Researcher: The target is a DUF2922 domain-containing protein from Lachnospiraceae, possibly one domain of it: MEITKRSLVLVFGTPAGKEETITISNPGESLEGTQIKAVMDTVLATGAVGEKSAVDSIVGAKYVIQQVDEVNLEQA

The starting binder is a nanobody: QVKLQQSGGGLVQPGGSLRLSCAASESISDVIAIGWYRQAPGNQRELVATILNEVGIIYADSVKGRFTISRDNAKNTVYLQMNNLEPGDTAVYYCNLHRYDPYGRRESYWGQGTQVTVSS

Folding the sequences together gives this model.
């Protein structure tokens, strides 16, 4: 069993009530929620990170994990 | 007070490459964020790439795969390697640094700006 990809997805809200996301493909290991929150606060303060409009709120953050299990084709 | 001194930039043909540098007057090893923004005439400033300390790196969708941000903490310098440049990359590029002061207040500093022009 092998984790092949681990991404951190930051989810923001817009004034129109839509969501915009930023995906960090190689997130640091062992991040605390407060570290991620500080980064999200910085993103809000420094400018737009949405495709069409500035974001104005934090919705949440999550990890998205891909895992691969190899099948042993010679197993009887 | 942190001073950010930018260098690099200039005129390049489409498909060319440039490397931008931004040297800080103080340590950058523990800042919240340090990175690059750009502004073309008549447009709002937009994020290009930023290092979010231990969290990771953000790239704008329009530059992914073409631009690479990096830093050298020993030299207090952040770099932006820009490859395969397009006319749409023409803008003034600014480096930006965010940190907390000893009292937990957030500070933001901007470099002076560097013109990048990609002429077809």
């Amino acid at each position: 069993m092998e984790i092949t990809k681990r991404s951190l997805v930051l989810v923001f809200g817009t004034p129109a009530g839509k969501e915009e996301t930023i995906t960090i493909s190689n997130p640091g290991e062992s991040l605390e929620g407060t570290q991620i929150k500080a980064v999200m606060d910085t993103v809000l303060a420094t400018g737009a990170v949405g495709e069409k409009s500035a974001v104005d709120s934090i919705v949440g953050a999550k990890y998205v994990i891909q895992q691969v299990d190899e099948v042993n084709l010679e197993q009887a | 007070q942190v001073k950010l001194q930018q260098s690099g930039g200039g005129l390049v043909q489409p498909g060319g490459s440039l490397r931008l540098s931004c040297a800080a007057s103080e340590s950058i090893s523990d800042v919240i964020a340090i990175g690059w923004y750009r502004q073309a005439p008549g447009n709002q400033r937009e994020l290009v790439a930023t290092i979010l300390n231990e969290v990771g790196i953000i790239y704008a969708d329009s530059v992914k795969g073409r631009f690479t941000i990096s830093r050298d903490n020993a030299k207090n310098t952040v770099y932006l390697q820009m490859n395969n440049l397009e006319p749409g990359d023409t803008a003034v590029y600014y480096c930006n640094l965010h940190r907390y002061d000893p009292y937990g207040r957030r500070e933001s500093y901007w470099g002076q700006g560097t013109q990048v022009t990609v002429s077809s």

Numbering runs sequentially along each chain. How does the design sit?

Modeller: All structures and outcomes here are computed predictions, not measurements. In the nanobody's CDR2, L52 rests on target V39, V55 on target L31 and V39, and I58 on target I22. E54 and V55 form backbone hydrogen bonds with target G28, and E54 also bonds to target Q35. H98 in CDR3 lies against the target's helical T42 and T46, and framework Y37 hydrogen-bonds to that T46.

Researcher: What's the binding verdict on the replacements L52F, P102E and S108E?

Modeller: Favorable: stronger predicted binding, so this variant becomes the reference. F52 keeps target V39 and reaches T42, plausibly because its ring covers more helix. Binder R106 gains hydrogen bonds to target T42 and the A38 backbone. Positions 102 and 108 make no stable contact before or after, though F52's share isn't isolated.

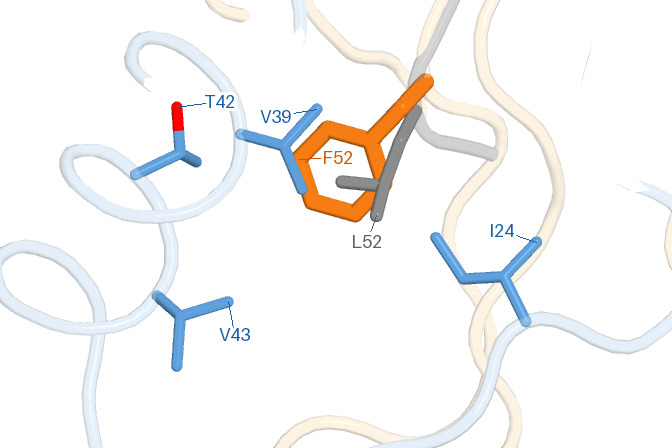
L52F beside target V39, T42 and V43, with the old side chain gray, the new orange and target residues blue. Here and below, any dashes link polar atoms that lie close in one sampled model; the text follows the consensus of the predictions, so the two can differ.

Researcher: Do E54T, V55I and Y100F help or hurt?

Modeller: They hurt badly in the prediction, leaving no reliable pose. Threonine may be too short for E54's bond to target Q35, and isoleucine may crowd V55's place against target L31, Q35 and V39. Y100 only grazes target A38.

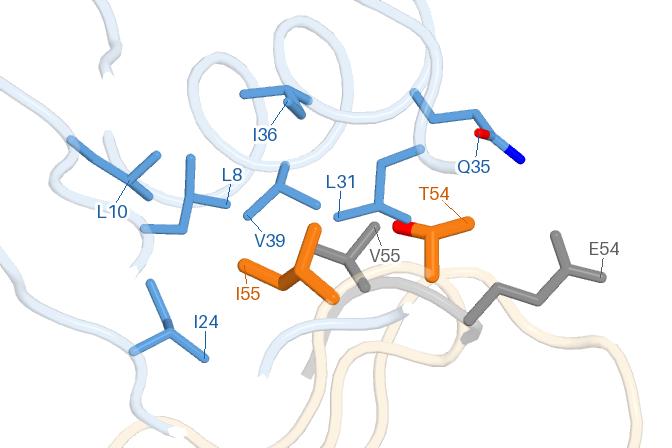
V55I and E54T near target L31, Q35 and V39.

Researcher: Tell me whether I32F, A33E and E54R affect binding.

Modeller: They seem to: predicted binding weakens sharply, with no dependable placement. In CDR1, I32 and A33 only brush the target helix, so larger residues may not fit. Arginine also reverses the charge of the residue bonding to target Q35.

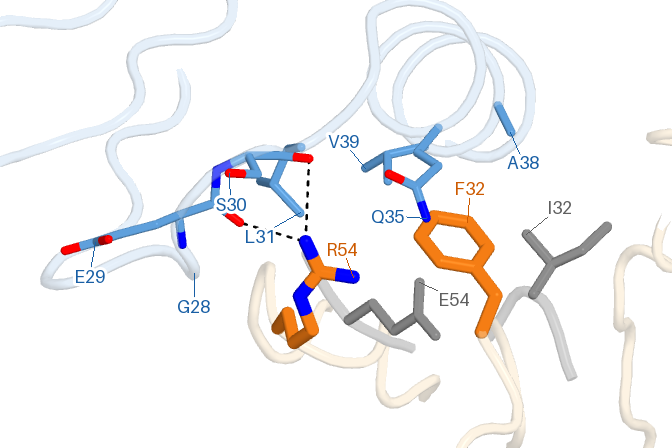
E54R and I32F near target G28, Q35 and A38.

Researcher: What's the verdict on I32F with V55Q?

Modeller: Unfavorable: much weaker predicted binding and no trustworthy pose. Glutamine brings a polar amide where valine meets the target's greasy L31 and V39, a likely mismatch, but F32 could also be responsible.

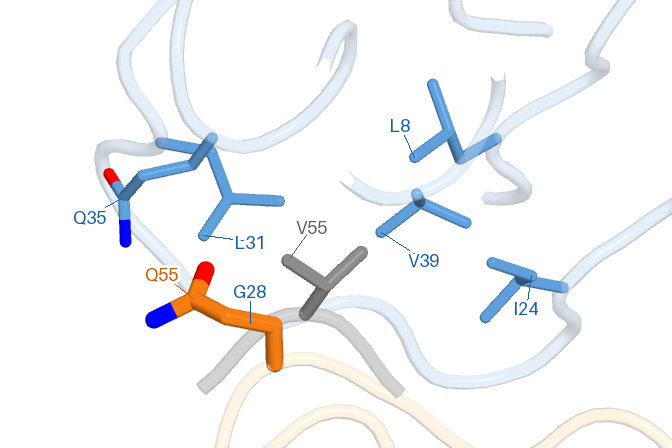
V55Q, overlaid on the reference pose, near target L31, Q35 and V39.

Researcher: Do F52N and I57F help or hurt?

Modeller: They hurt greatly, by prediction, and the pose becomes uncertain. Small, polar asparagine probably can't replace the ring's cover of target V39 and T42. Position 57, which just skims target I24, also gains bulk.

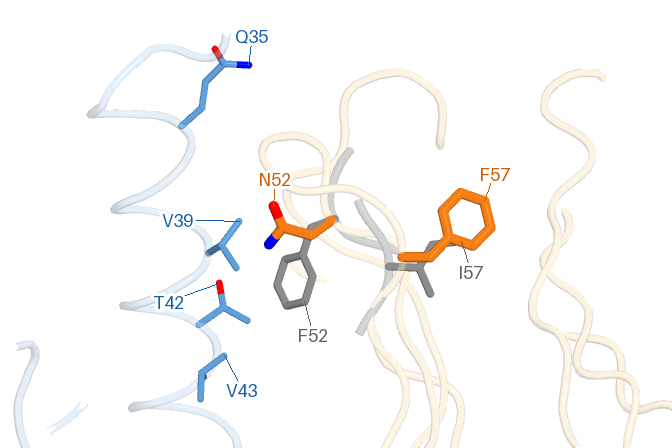
F52N and I57F, overlaid on the reference pose, near target V39 and T42.

Researcher: Tell me whether D30S and H98N affect binding.

Modeller: They seem to: modelled binding improves, making this the reference. N98 touches target T42 as histidine did, and position 30 has no lasting contact either way. Binder Y37 gains target A48, while R106 loses its hydrogen bonds. These contacts don't clearly explain the gain.

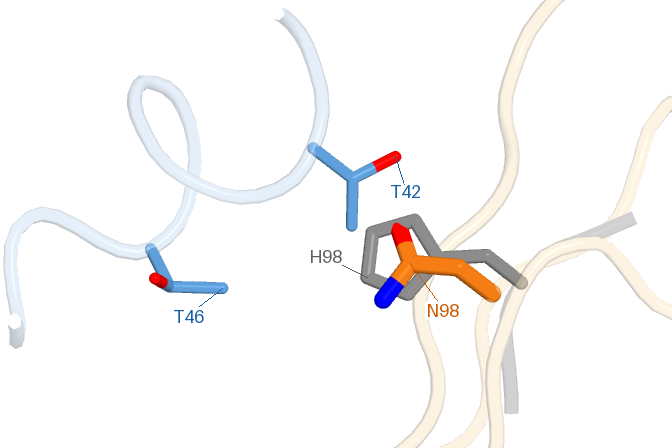
H98N beside target T42 and T46.

Researcher: What's the verdict on F52L, E54L and R105K?

Modeller: Unfavorable: far weaker computed binding. L52 keeps target V39 but loses T42, and L54 has no polar side chain to bond with target Q35. Position 105 remains without firm contact. Binder I32 gains target V39, but V55 loses target Q35 and I58 loses target I24, suggesting a looser CDR2.

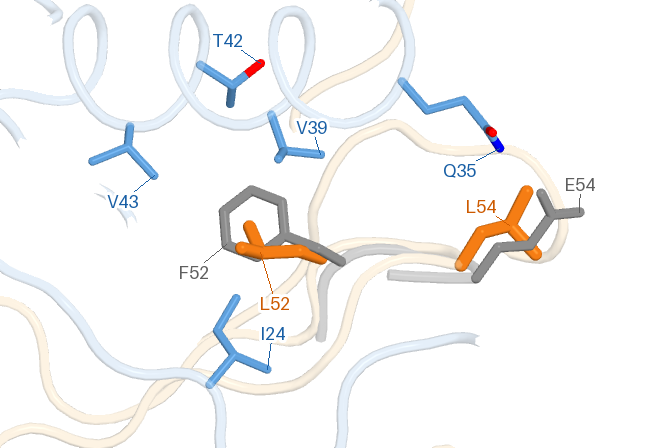
F52L and E54L near target Q35, V39 and T42.

Researcher: Do I58S and N98T help or hurt?

Modeller: They hurt predicted binding, so the reference stays. Serine trades nonpolar contact with the target strand's I22 and I24 for a hydrogen bond to its T23 backbone. T98 still meets target T42. Binder F52 shifts from target T42 to I24 and V43, and binder Q44 bonds to the target's A54 backbone. The new bonds apparently don't repay the lost hydrophobic cover.

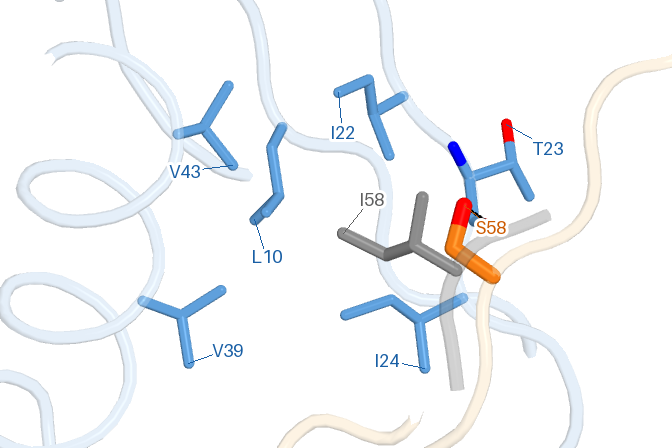
I58S beside target I22, T23 and I24.

Researcher: Tell me whether S29A, N53G and I58L affect binding.

Modeller: They seem to: predicted binding improves, and all three carry into the reference. L58 keeps target I22 but gives up I24. Positions 29 and 53 have no persistent contact before or after. Binder F52 moves from target T42 to V43, while binder I32 and Y100 settle against target A38. Glycine might let CDR2 reseat, but that is inference.

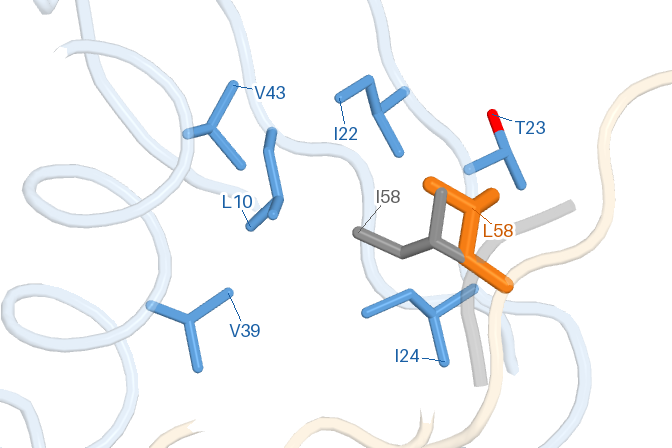
I58L beside target I22 and I24.

Researcher: What's the verdict on V55W and L58Y?

Modeller: Unfavorable: much weaker modelled binding, without a convincing pose. Both put large aromatics where aliphatic side chains fit, V55 against target L31 and V39, and L58 against target I22. Crowding is plausible.

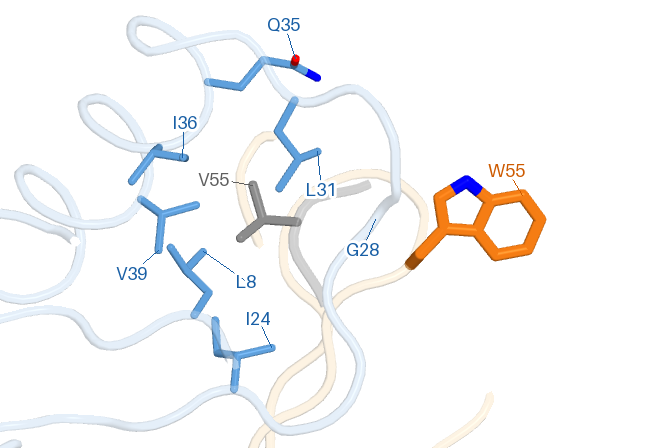
V55W, overlaid on the reference pose, near target L31, Q35 and V39.

Researcher: Do F52T and V55L help or hurt?

Modeller: They hurt severely in the prediction, and no clear pose emerges. Threonine probably can't span target V39 and V43 as F52 does. Leucine keeps position 55 hydrophobic but changes its shape beside the backbone bond to target G28.

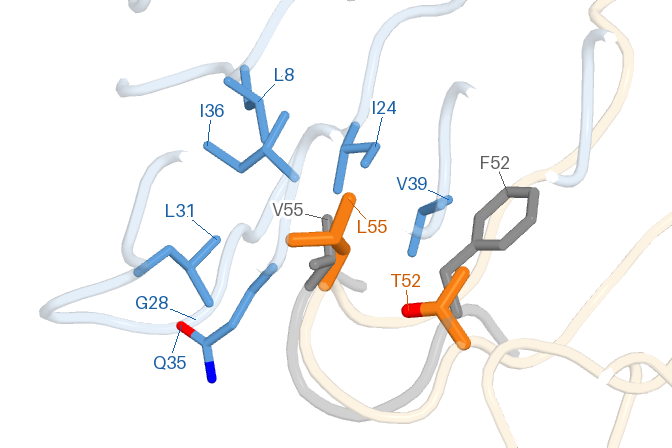
V55L and F52T near target G28, L31 and V39.

Researcher: Tell me whether N98F, Y100L and R106S affect binding.

Modeller: They seem to: expected binding falls steeply, with no reliable placement. In the reference, N98 meets target T42, Y100 meets target A38, and R106 grazes the same helix. A ring at 98 may be too large, or losing tyrosine may uncover A38.

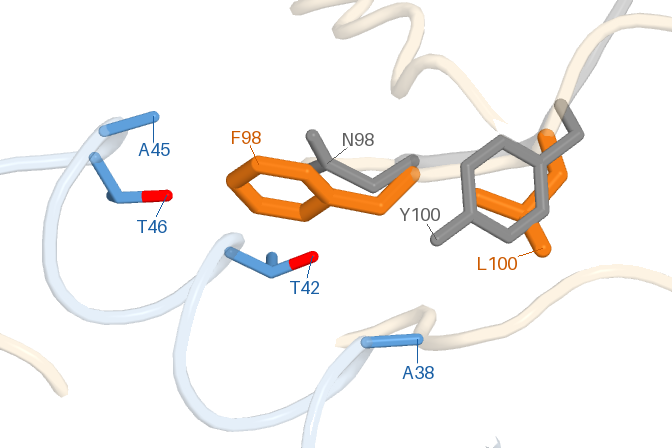
N98F and Y100L, overlaid on the reference pose, near target A38 and T42.

Researcher: What's the verdict on E54M, V55K and G56Y?

Modeller: Unfavorable: far weaker predicted binding and an unresolved pose. Methionine forfeits the side-chain bond to target Q35, lysine brings charge toward target L31 and V39, and tyrosine adds bulk where glycine skirts target I24 and N26. Any could disrupt the loop.

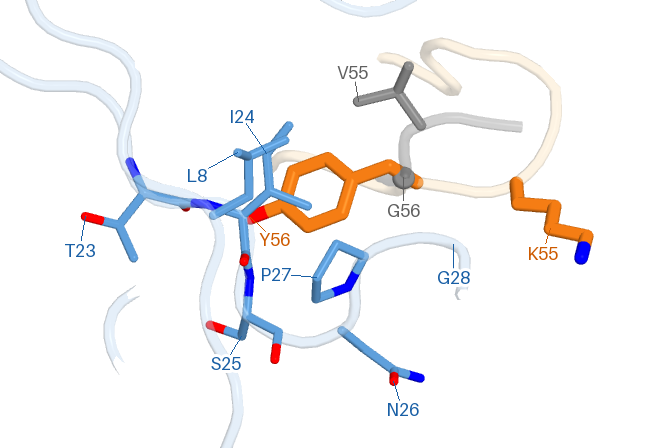
V55K and G56Y, overlaid on the reference pose, near target I24, N26 and G28.

Researcher: Do F52M, L58F and N98K help or hurt?

Modeller: They hurt heavily, as modelled, leaving no credible pose. Flexible methionine replaces the ring on target V39 and V43, a ring replaces leucine at target I22, and a long, charged lysine replaces asparagine at target T42. Hydrophobicity alone may not suffice in CDR2, though lysine could explain the loss.

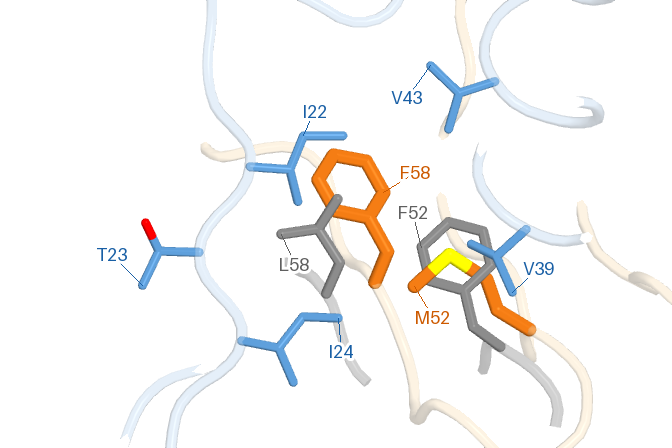
F52M and L58F near target I22, V39 and V43.

Researcher: Tell me whether A29S, F52L and E108D affect binding.

Modeller: They seem to: computed binding weakens greatly. L52 holds target V39 but misses V43. In this reference E108 hydrogen-bonds to target T46, and aspartate loses that bond, perhaps through shorter reach. Position 29 still has no regular contact. Binder Y37 and L47 release target A48, and new hydrogen bonds from binder N98 and R106 apparently don't compensate.

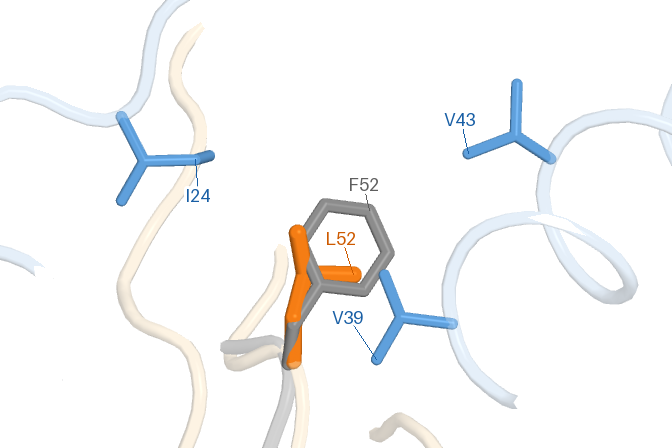
F52L beside target V39 and V43.

Researcher: What's the verdict on F52L with V55T?

Modeller: Unfavorable: much weaker predicted binding, in a different pose. L52 leaves target V39 and V43 for L31 and Q35. T55 loses valine's contacts, including the backbone bond to target G28, and merely brushes target S30. Threonine is about valine's size, so its hydroxyl may matter, alongside the missing ring.

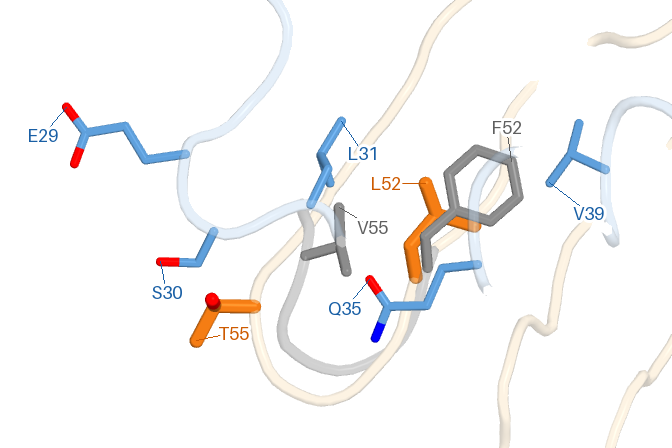
V55T and F52L, with the old binder laid onto the new pose, near target S30, L31 and Q35.

Researcher: Do F52L and E108S help or hurt?

Modeller: They hurt predicted binding substantially. Both restore starting residues: L52 loses target V43, and S108 lacks the bond to target T46. Binder Y37 gains a bond to T46, but framework L47 and W110 lose their hold on target V49 and T46 respectively. The pair seems important, though I can't divide the effect.

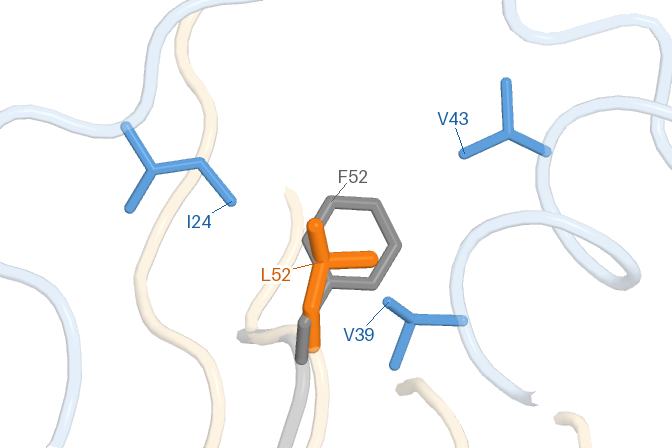
F52L near target I24, V39 and V43.

Researcher: Which design is best overall?

Modeller: The reference carrying S29A, D30S, L52F, N53G, I58L, H98N, P102E and S108E. It is predicted to bind far better than the start, with moderate confidence in the interface.

Its sequence is: QVKLQQSGGGLVQPGGSLRLSCAASESIASVIAIGWYRQAPGNQRELVATIFGEVGILYADSVKGRFTISRDNAKNTVYLQMNNLEPGDTAVYYCNLNRYDEYGRREEYWGQGTQVTVSS

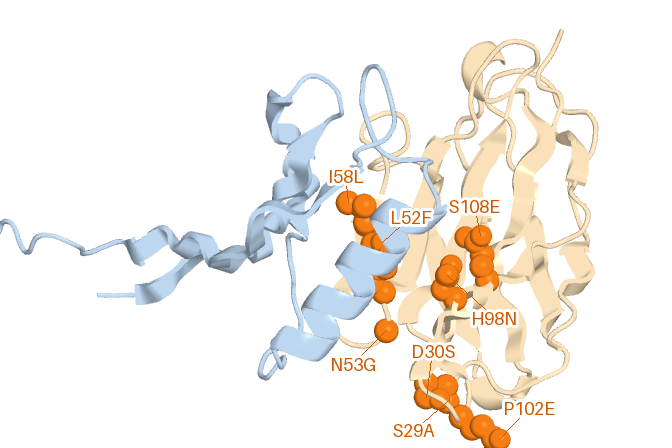
The final complex, with the target pale blue, the binder pale orange and changed side chains as orange spheres.

Researcher: What does this target want from a binder?

Modeller: The predictions favor hydrophobic cover of its helix and neighboring strand, edged with hydrogen bonds. On the binder, that means aromatic F52 over target V39 and V43, compact V55 against target L31 and V39, and aliphatic L58 on target I22. E54 and V55 bond to the target's G28 backbone, while the glutamates at 54 and 108 reach target Q35 and T46. Modest, neutral N98 suits target T42, I32 and Y100 cover target A38, and framework Y37, L47 and W110 hold the target from T46 to V49.

The predictions argue against losing the ring at 52, replacing E54 or V55, putting serine or aromatics at 58, adding bulk or charge at 98, and shortening E108. Every variant combines replacements, so each individual preference remains an inference.